Engineer: The target is a bacterial nucleotidyltransferase domain-containing protein: MTGVVVKSVDEAAVHRAMDAYAARLLAAHPAVEEIVVFGSFAEGNWAPGSDLDVFVVLSHSPKPVRDRIPDLLPGAFPVGVDLFPFTREEVSARIPSPLLDAVARSRWRYSRGSRSDGRRADRPPPSLLR

The starting binder is a nanobody: QVQLVESGGGLVQTGDSLRLSCAASGRISSRSILGWFRQAPGKERELVAAIHWSKGWTYYADFAKGRFTISRDNAKNMLYLRMSSLKPEDTAVYYCAADTDFYGPFSEGGYDYWGQGTQVTVSS

Backbone model:
């Protein structure tokens, strides 16, 4: 049995792409309040073919959730992106779910106006610096 | 378009284990969440556990943590609930349910498809 798989993109490239993507989202969409990368990439147990799971907290939206996705997706990106764009009200009203639990566990976050001095407030840099 | 059929319920004694199965027919989207709910007589239906169909993320109600395990087999379109250390208060009809339009409204349940239910009775 072999678990070694040659990857077409490295984790550092994914992190850099996500940082740039988060910055573009925050700059282009005033309703975006917080962005959370969750799931296998955030937990370090991703496999070849895994998508980057990205939860976007919006202050409001006039669209149903499904219709929000095209405007928020990145262009070129090193891996597939699964996007979950919900308003804060929708998140607060949702019954407990496995998706929201995964989001709650993640330390990989971007927020408007809470940028710390080159680091996330309570999190060390991603392990990709090793 | 999705049909859900539970099986595995029955009468057991306090402390016993029981495994419920749910056979799904039809196409289950990779974004679906499948779950087990239960309803005791005179009580509101409550979520027991749920799993994201493709990602395998799980959620457990507090009363289920440490005693119940949800799992799925995507290839066979099966959802399972293994219940151990059963108590009389676990007596209920157990329902398999699917939220196949995950991006839909966040109503109570939010689940579009429901099975018929299977009775679990735990005697003291």

What does the site look like?

Analyst: The target offers a strand surface around Phe84 and Phe86, helical patches at Val65 and Pro98, and charged residues including Asp53, Arg66, Asp82 and Arg94. Numbering is sequential along each chain, with no antibody scheme. Every structure and outcome here is computed, not measured. Each candidate is compared with the reference, the best design so far.

Engineer: Does D101W, in CDR3, improve predicted affinity?

Analyst: No, predicted affinity is far poorer. The binder's Asp101 forms a salt bridge with the target's Arg66. Tryptophan removes that charge and adds bulk, and no reliable pose emerges.

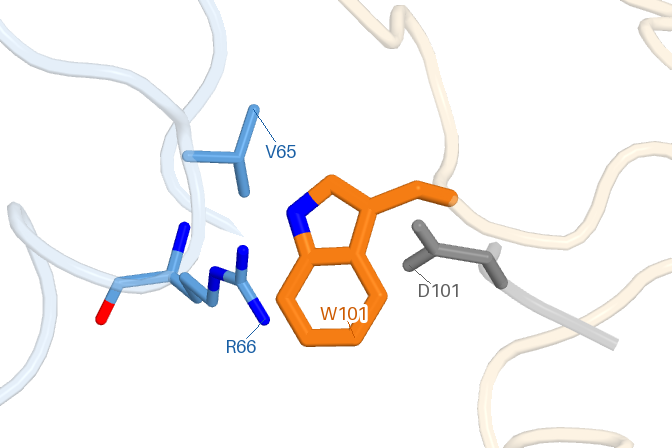
D101W near target Val65 and Arg66, with the old side chain gray, the new one orange and target residues blue. These views use one predicted model apiece and draw its polar contacts as dashes; only those that persist from model to model count as bonds in the text.

Engineer: Summarise the expected effect of Y59I, in CDR2.

Analyst: Greatly reduced predicted binding. The binder's Tyr59 lies against target Pro96, Ser97, Pro98 and Asp101. The candidate has no dependable placement, perhaps because branched isoleucine cannot cover that stretch as a flat ring does.

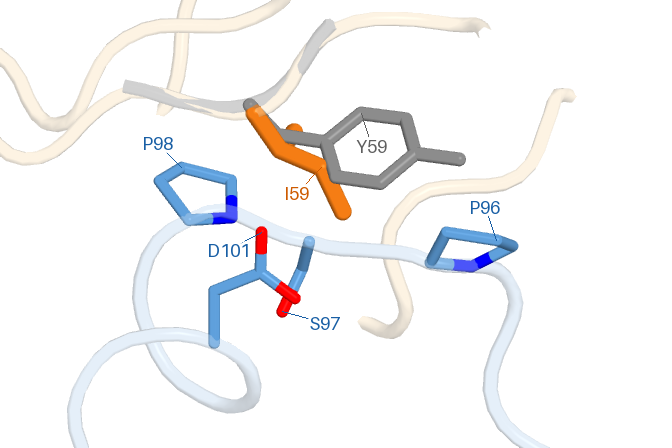
Y59I laid onto the reference pose, with target Pro96, Ser97, Pro98 and Asp101.

Engineer: Is A50V/Y103Q, spanning CDR2 and CDR3, stronger or weaker?

Analyst: Much weaker in the prediction, with an uncertain pose. The binder's Ala50 touches target Pro98, while its Tyr103 nestles against target Val65, Ile69, Phe84 and Phe86 and hydrogen-bonds to the Leu83 backbone. Either valine's bulk or the missing ring could be responsible.

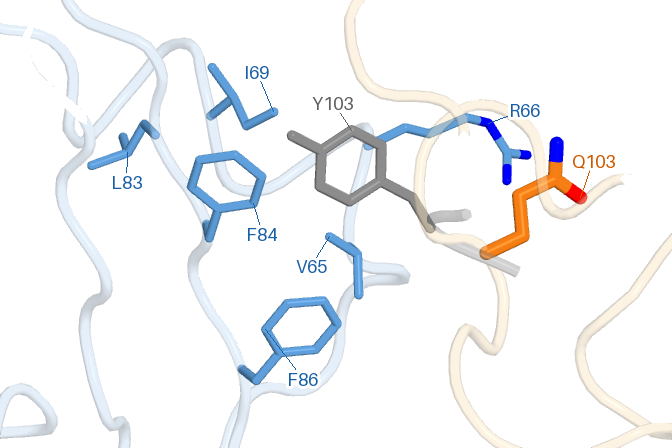
Y103Q with target Val65, Arg66, Ile69, Leu83, Phe84 and Phe86.

Engineer: Would you keep or drop I33P, in CDR1?

Analyst: Drop it; predicted binding suffers. The binder's Ile33 rests on target Pro98. Proline shortens that reach and constrains the backbone, which may explain why no convincing pose remains.

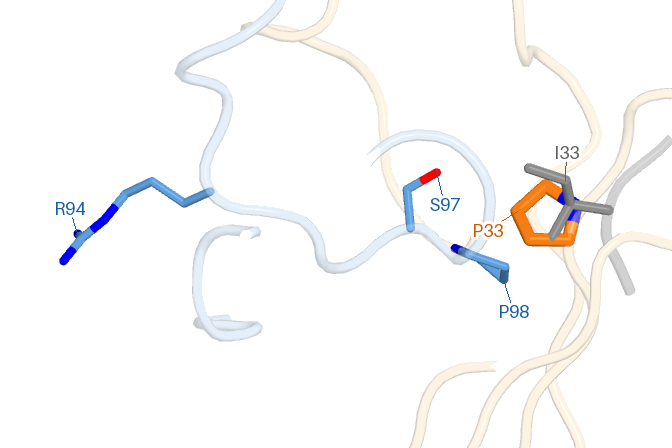
I33P with target Arg94, Ser97 and Pro98.

Engineer: Does Y103H improve affinity over the reference?

Analyst: No, predicted affinity is poorer, and the pose is unresolved. Histidine keeps a ring but is smaller and more polar, probably a worse match for the target's hydrophobic patch around Val65 and Phe84.

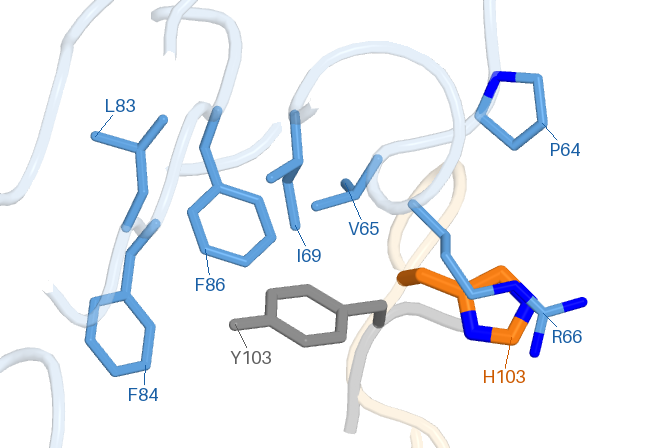
Y103H with target Val65, Ile69, Leu83, Phe84 and neighbours.

Engineer: What is the binding consequence of Y103K?

Analyst: Reduced predicted binding, without a trustworthy pose. Lysine would bring a positive charge into that greasy patch, near target Arg66, and offers no flat face to replace tyrosine's.

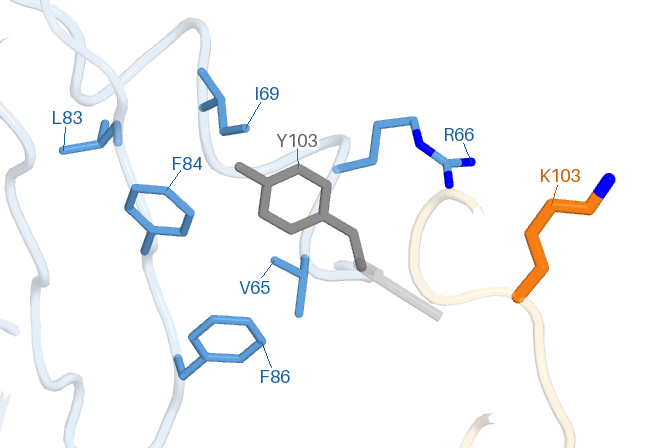
Y103K laid onto the reference pose, with target Val65, Arg66, Ile69 and Phe84.

Engineer: Which describes D101P/F102L in CDR3, stronger or weaker?

Analyst: Weaker, as modelled. The binder gives up the charge that pairs with target Arg66, plus the Phe102 ring that contacts target Phe84, Phe86, Arg94 and Leu99. Proline may also distort the loop. The pose is uncertain, and neither edit can be blamed individually.

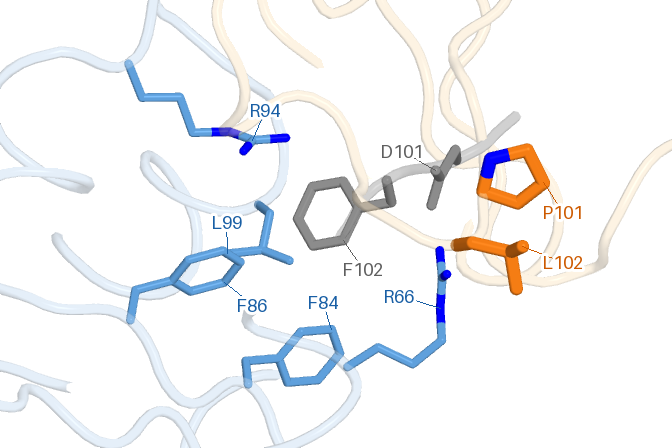
D101P/F102L laid onto the reference pose, with target Arg66, Phe84, Phe86, Arg94 and Leu99.

Engineer: Keep or drop Y59D?

Analyst: Drop it; binding is predicted to suffer, and no firm pose appears. Aspartate probably covers the target's prolines poorly, and would put a negative charge near the target's own Asp101.

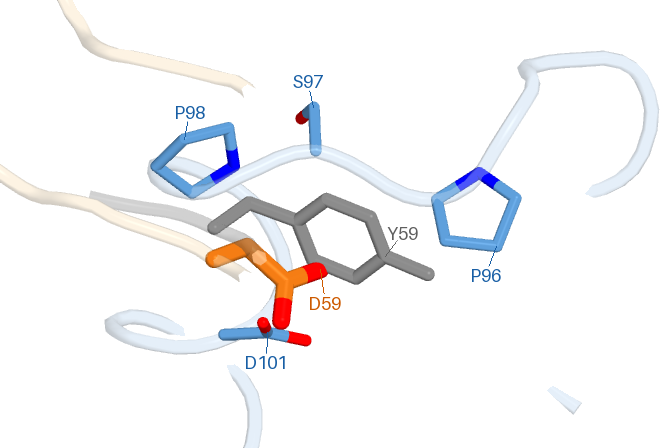
Y59D with target Pro96, Ser97, Pro98 and Asp101.

Engineer: Does Y59F give better affinity?

Analyst: No, poorer predicted affinity, with doubtful placement. Only the hydroxyl is removed, so a ring alone seems insufficient. Tyrosine makes no evident hydrogen bond to the target here, so the contacts leave this unexplained.

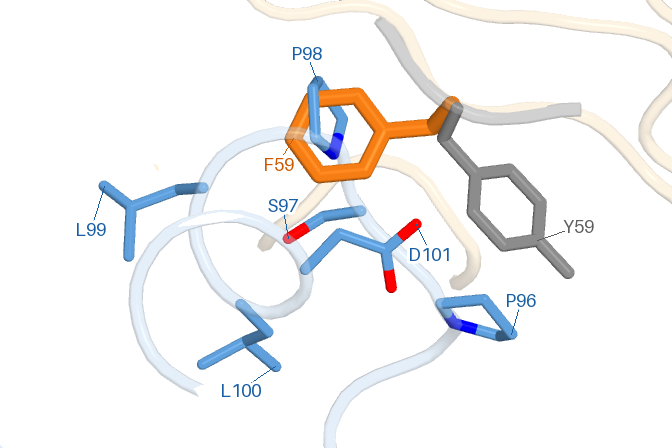
Y59F laid onto the reference pose, with target Pro96 through Asp101.

Engineer: Summarise what Y103S does to binding.

Analyst: Sharply reduced predicted binding, and no settled pose. Serine retains a hydroxyl, but is presumably too short to reach the target's Leu83 backbone or fill the surrounding patch.

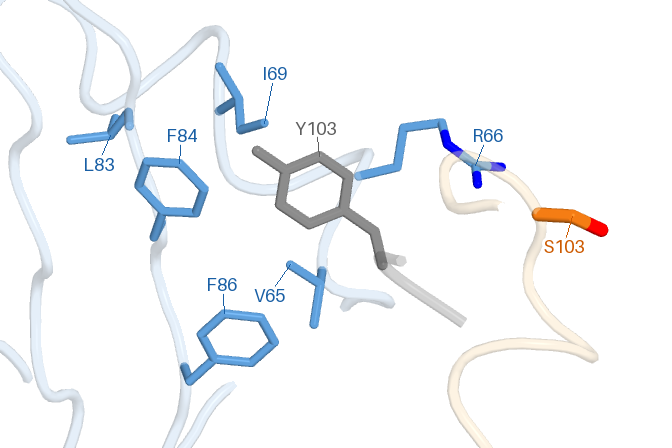
Y103S laid onto the reference pose, with target Val65, Ile69, Leu83 and Phe84.

Engineer: Is S32Y/W57F, across CDR1 and CDR2, stronger or weaker?

Analyst: Neither; predicted binding is about equivalent, so the reference stays. Binder position 32 makes no steady contact before or after. Phe57 keeps tryptophan's contacts with target Phe38, Gly39, Pro98 and Ala102 but loses Asp53 and Leu99, while the binder's Lys55 gains packing against Asp53. A smaller aromatic seems tolerable, at least in this pairing.

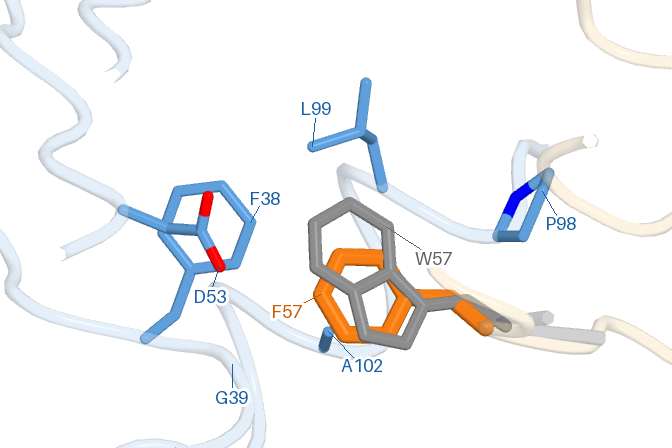
W57F with target Phe38, Gly39, Asp53, Pro98, Leu99 and Ala102.

Engineer: Would you keep or drop W57S/Y103D?

Analyst: Drop it; predicted binding suffers badly, with no credible pose. The binder loses rings facing both target Phe38 and target Val65, and puts a charge at the latter patch. Other replacements of Tyr103 already lose ground, so serine's share is unknown.

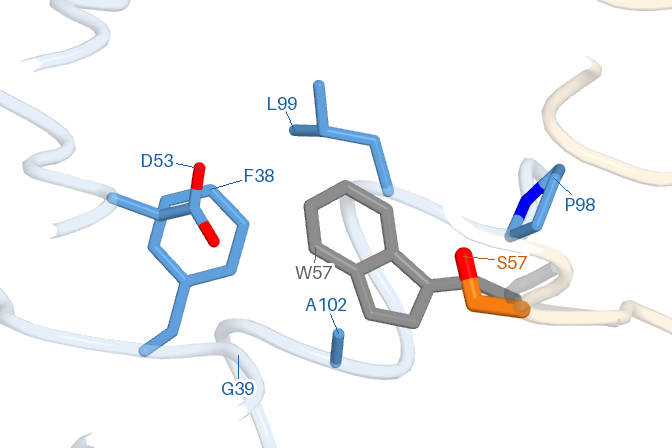
W57S laid onto the reference pose, with target Phe38, Gly39, Pro98 and Leu99.

Engineer: Does Y103L improve affinity?

Analyst: No, computed affinity is poorer and the pose uncertain. Leucine is hydrophobic but lacks both ring and hydroxyl, suggesting that this part of the target needs tyrosine's shape or hydrogen bonding too.

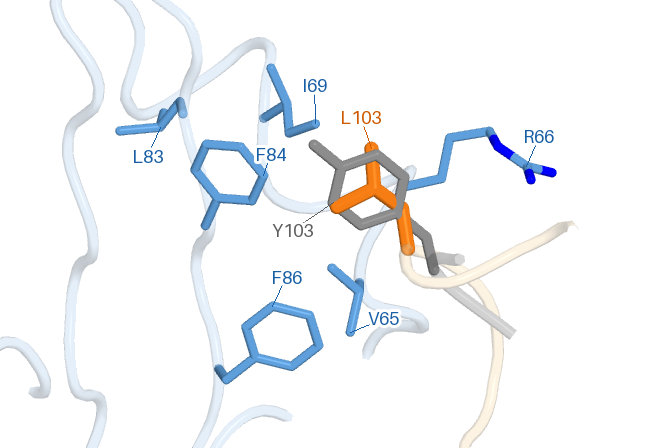
Y103L with target Val65, Ile69, Leu83, Phe84 and Phe86.

Engineer: What is the binding consequence of A50I?

Analyst: Greatly reduced predicted binding, with no reliable placement. The binder's alanine already touches target Pro98, so isoleucine probably crowds it. That fits the earlier candidate carrying valine here.

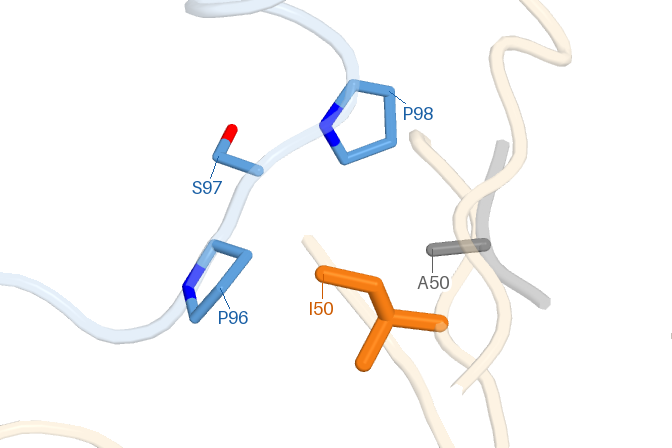
A50I with target Pro96, Ser97 and Pro98.

Engineer: Is F102I stronger or weaker than the reference?

Analyst: Much stronger in the prediction, and it becomes the reference. The binder's Ile102 keeps the contact with target Phe84, gives up packing against Phe86, Arg94 and Leu99, and gains a backbone hydrogen bond to Arg94. A compact, branched side chain may let the loop settle better. The earlier leucine came with D101P, so it makes no clean comparison.

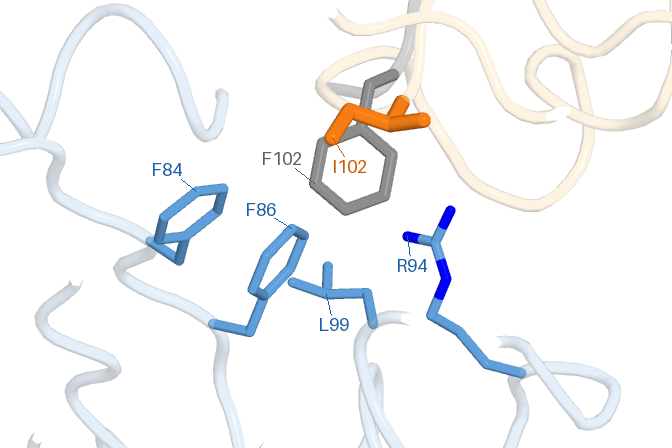
F102I with target Phe84, Phe86, Arg94 and Leu99.

Engineer: Keep or drop D101V on that reference?

Analyst: Drop it; predicted binding suffers. The salt bridge to target Arg66 disappears, valine only grazes target Arg94, and the binder's Tyr103 loses contact with target Ile69. Together with the tryptophan and proline candidates, this suggests that the acid helps anchor CDR3.

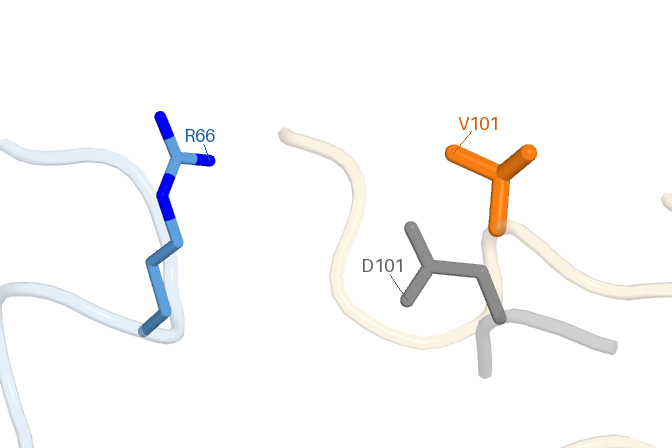
D101V with target Arg66.

Engineer: Does R31Y/F106N, in CDR1 and CDR3, give better affinity?

Analyst: Yes, better predicted affinity, and both edits carry forward. The binder's Arg31 bridge to target Asp82 is lost, and Tyr31 finds no steady partner. Binder Phe106 lies against target Phe86 and Arg94, whereas Asn106 merely brushes Arg94. These losses do not explain the gain, and neither edit can claim it alone.

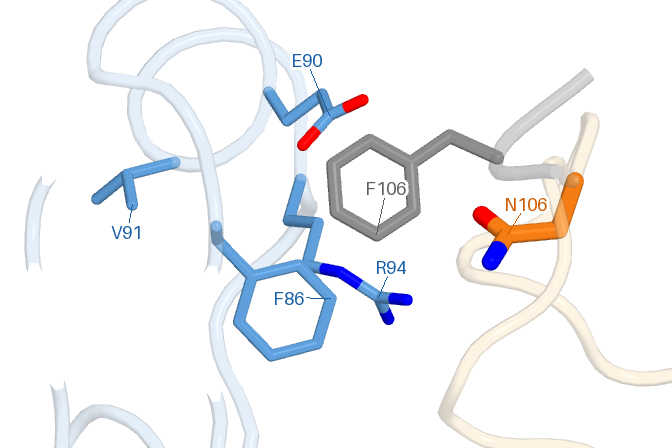
F106N with target Phe86, Glu90, Val91 and Arg94.

Engineer: Summarise the binding consequence of H52F, in CDR2.

Analyst: Greatly enhanced predicted binding, making this the reference. The binder's His52 hardly reaches target Pro98, but phenylalanine sits against target Phe84, Pro98 and Leu99. A nonpolar ring plausibly suits that hydrophobic surface better. The binder's Tyr31 also now hydrogen-bonds to target Asp82 and leans against Asp82 and Phe84, which may contribute.

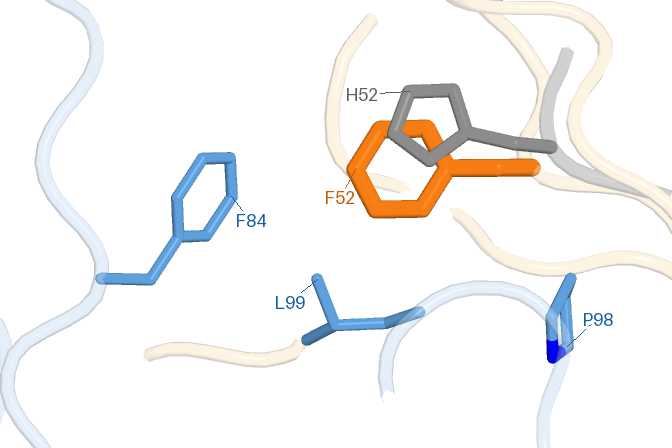
H52F with target Phe84, Pro98 and Leu99.

Engineer: Which design is best overall?

Analyst: The one carrying R31Y/H52F/F102I/F106N, predicted to bind far better than the start, with a confidently modelled interface: QVQLVESGGGLVQTGDSLRLSCAASGRISSYSILGWFRQAPGKERELVAAIFWSKGWTYYADFAKGRFTISRDNAKNMLYLRMSSLKPEDTAVYYCAADTDIYGPNSEGGYDYWGQGTQVTVSS

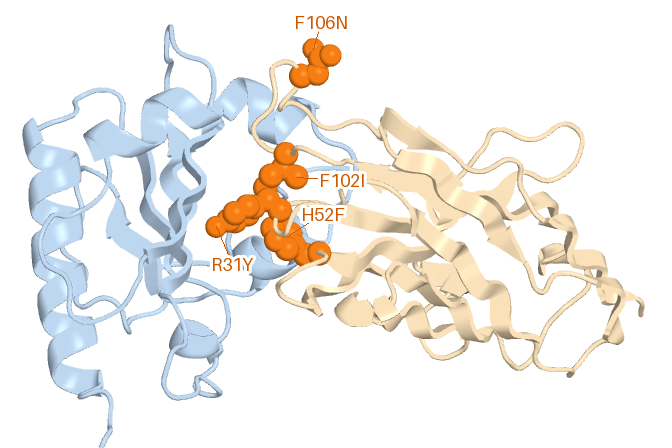
The final complex, with the target pale blue, the binder pale orange and side chains that differ from the start as orange spheres.

Engineer: What does this target want from a binder?

Analyst: The predictions favor well-fitted hydrophobic cover over target Phe84 and Pro98. On the binder, that means phenylalanine at 52, compact isoleucine at 102, isoleucine at 33, small alanine at 50 and an aromatic at 57. Tyrosine is preferred over every replacement tried at 59, along the target's prolines, and at 103, where it combines packing with a hydrogen bond to the target's Leu83 backbone.

Polar contacts complete the modelled interface. Binder Asp101 pairs with target Arg66, binder Lys55 with target Asp53 and Asp82, and binder Tyr31 with target Asp82. The backbone at binder positions 102, 107 and 108 hydrogen-bonds to target Arg94, though Lys55 and positions 107 and 108 are never varied.

The predictions argue against added bulk at binder position 50, proline at 33, removing the acid at 101, and exchanging Tyr59 or Tyr103. They also suggest that fit matters more than size, since the rings at 102 and 106 both give way to smaller side chains in better-ranked designs.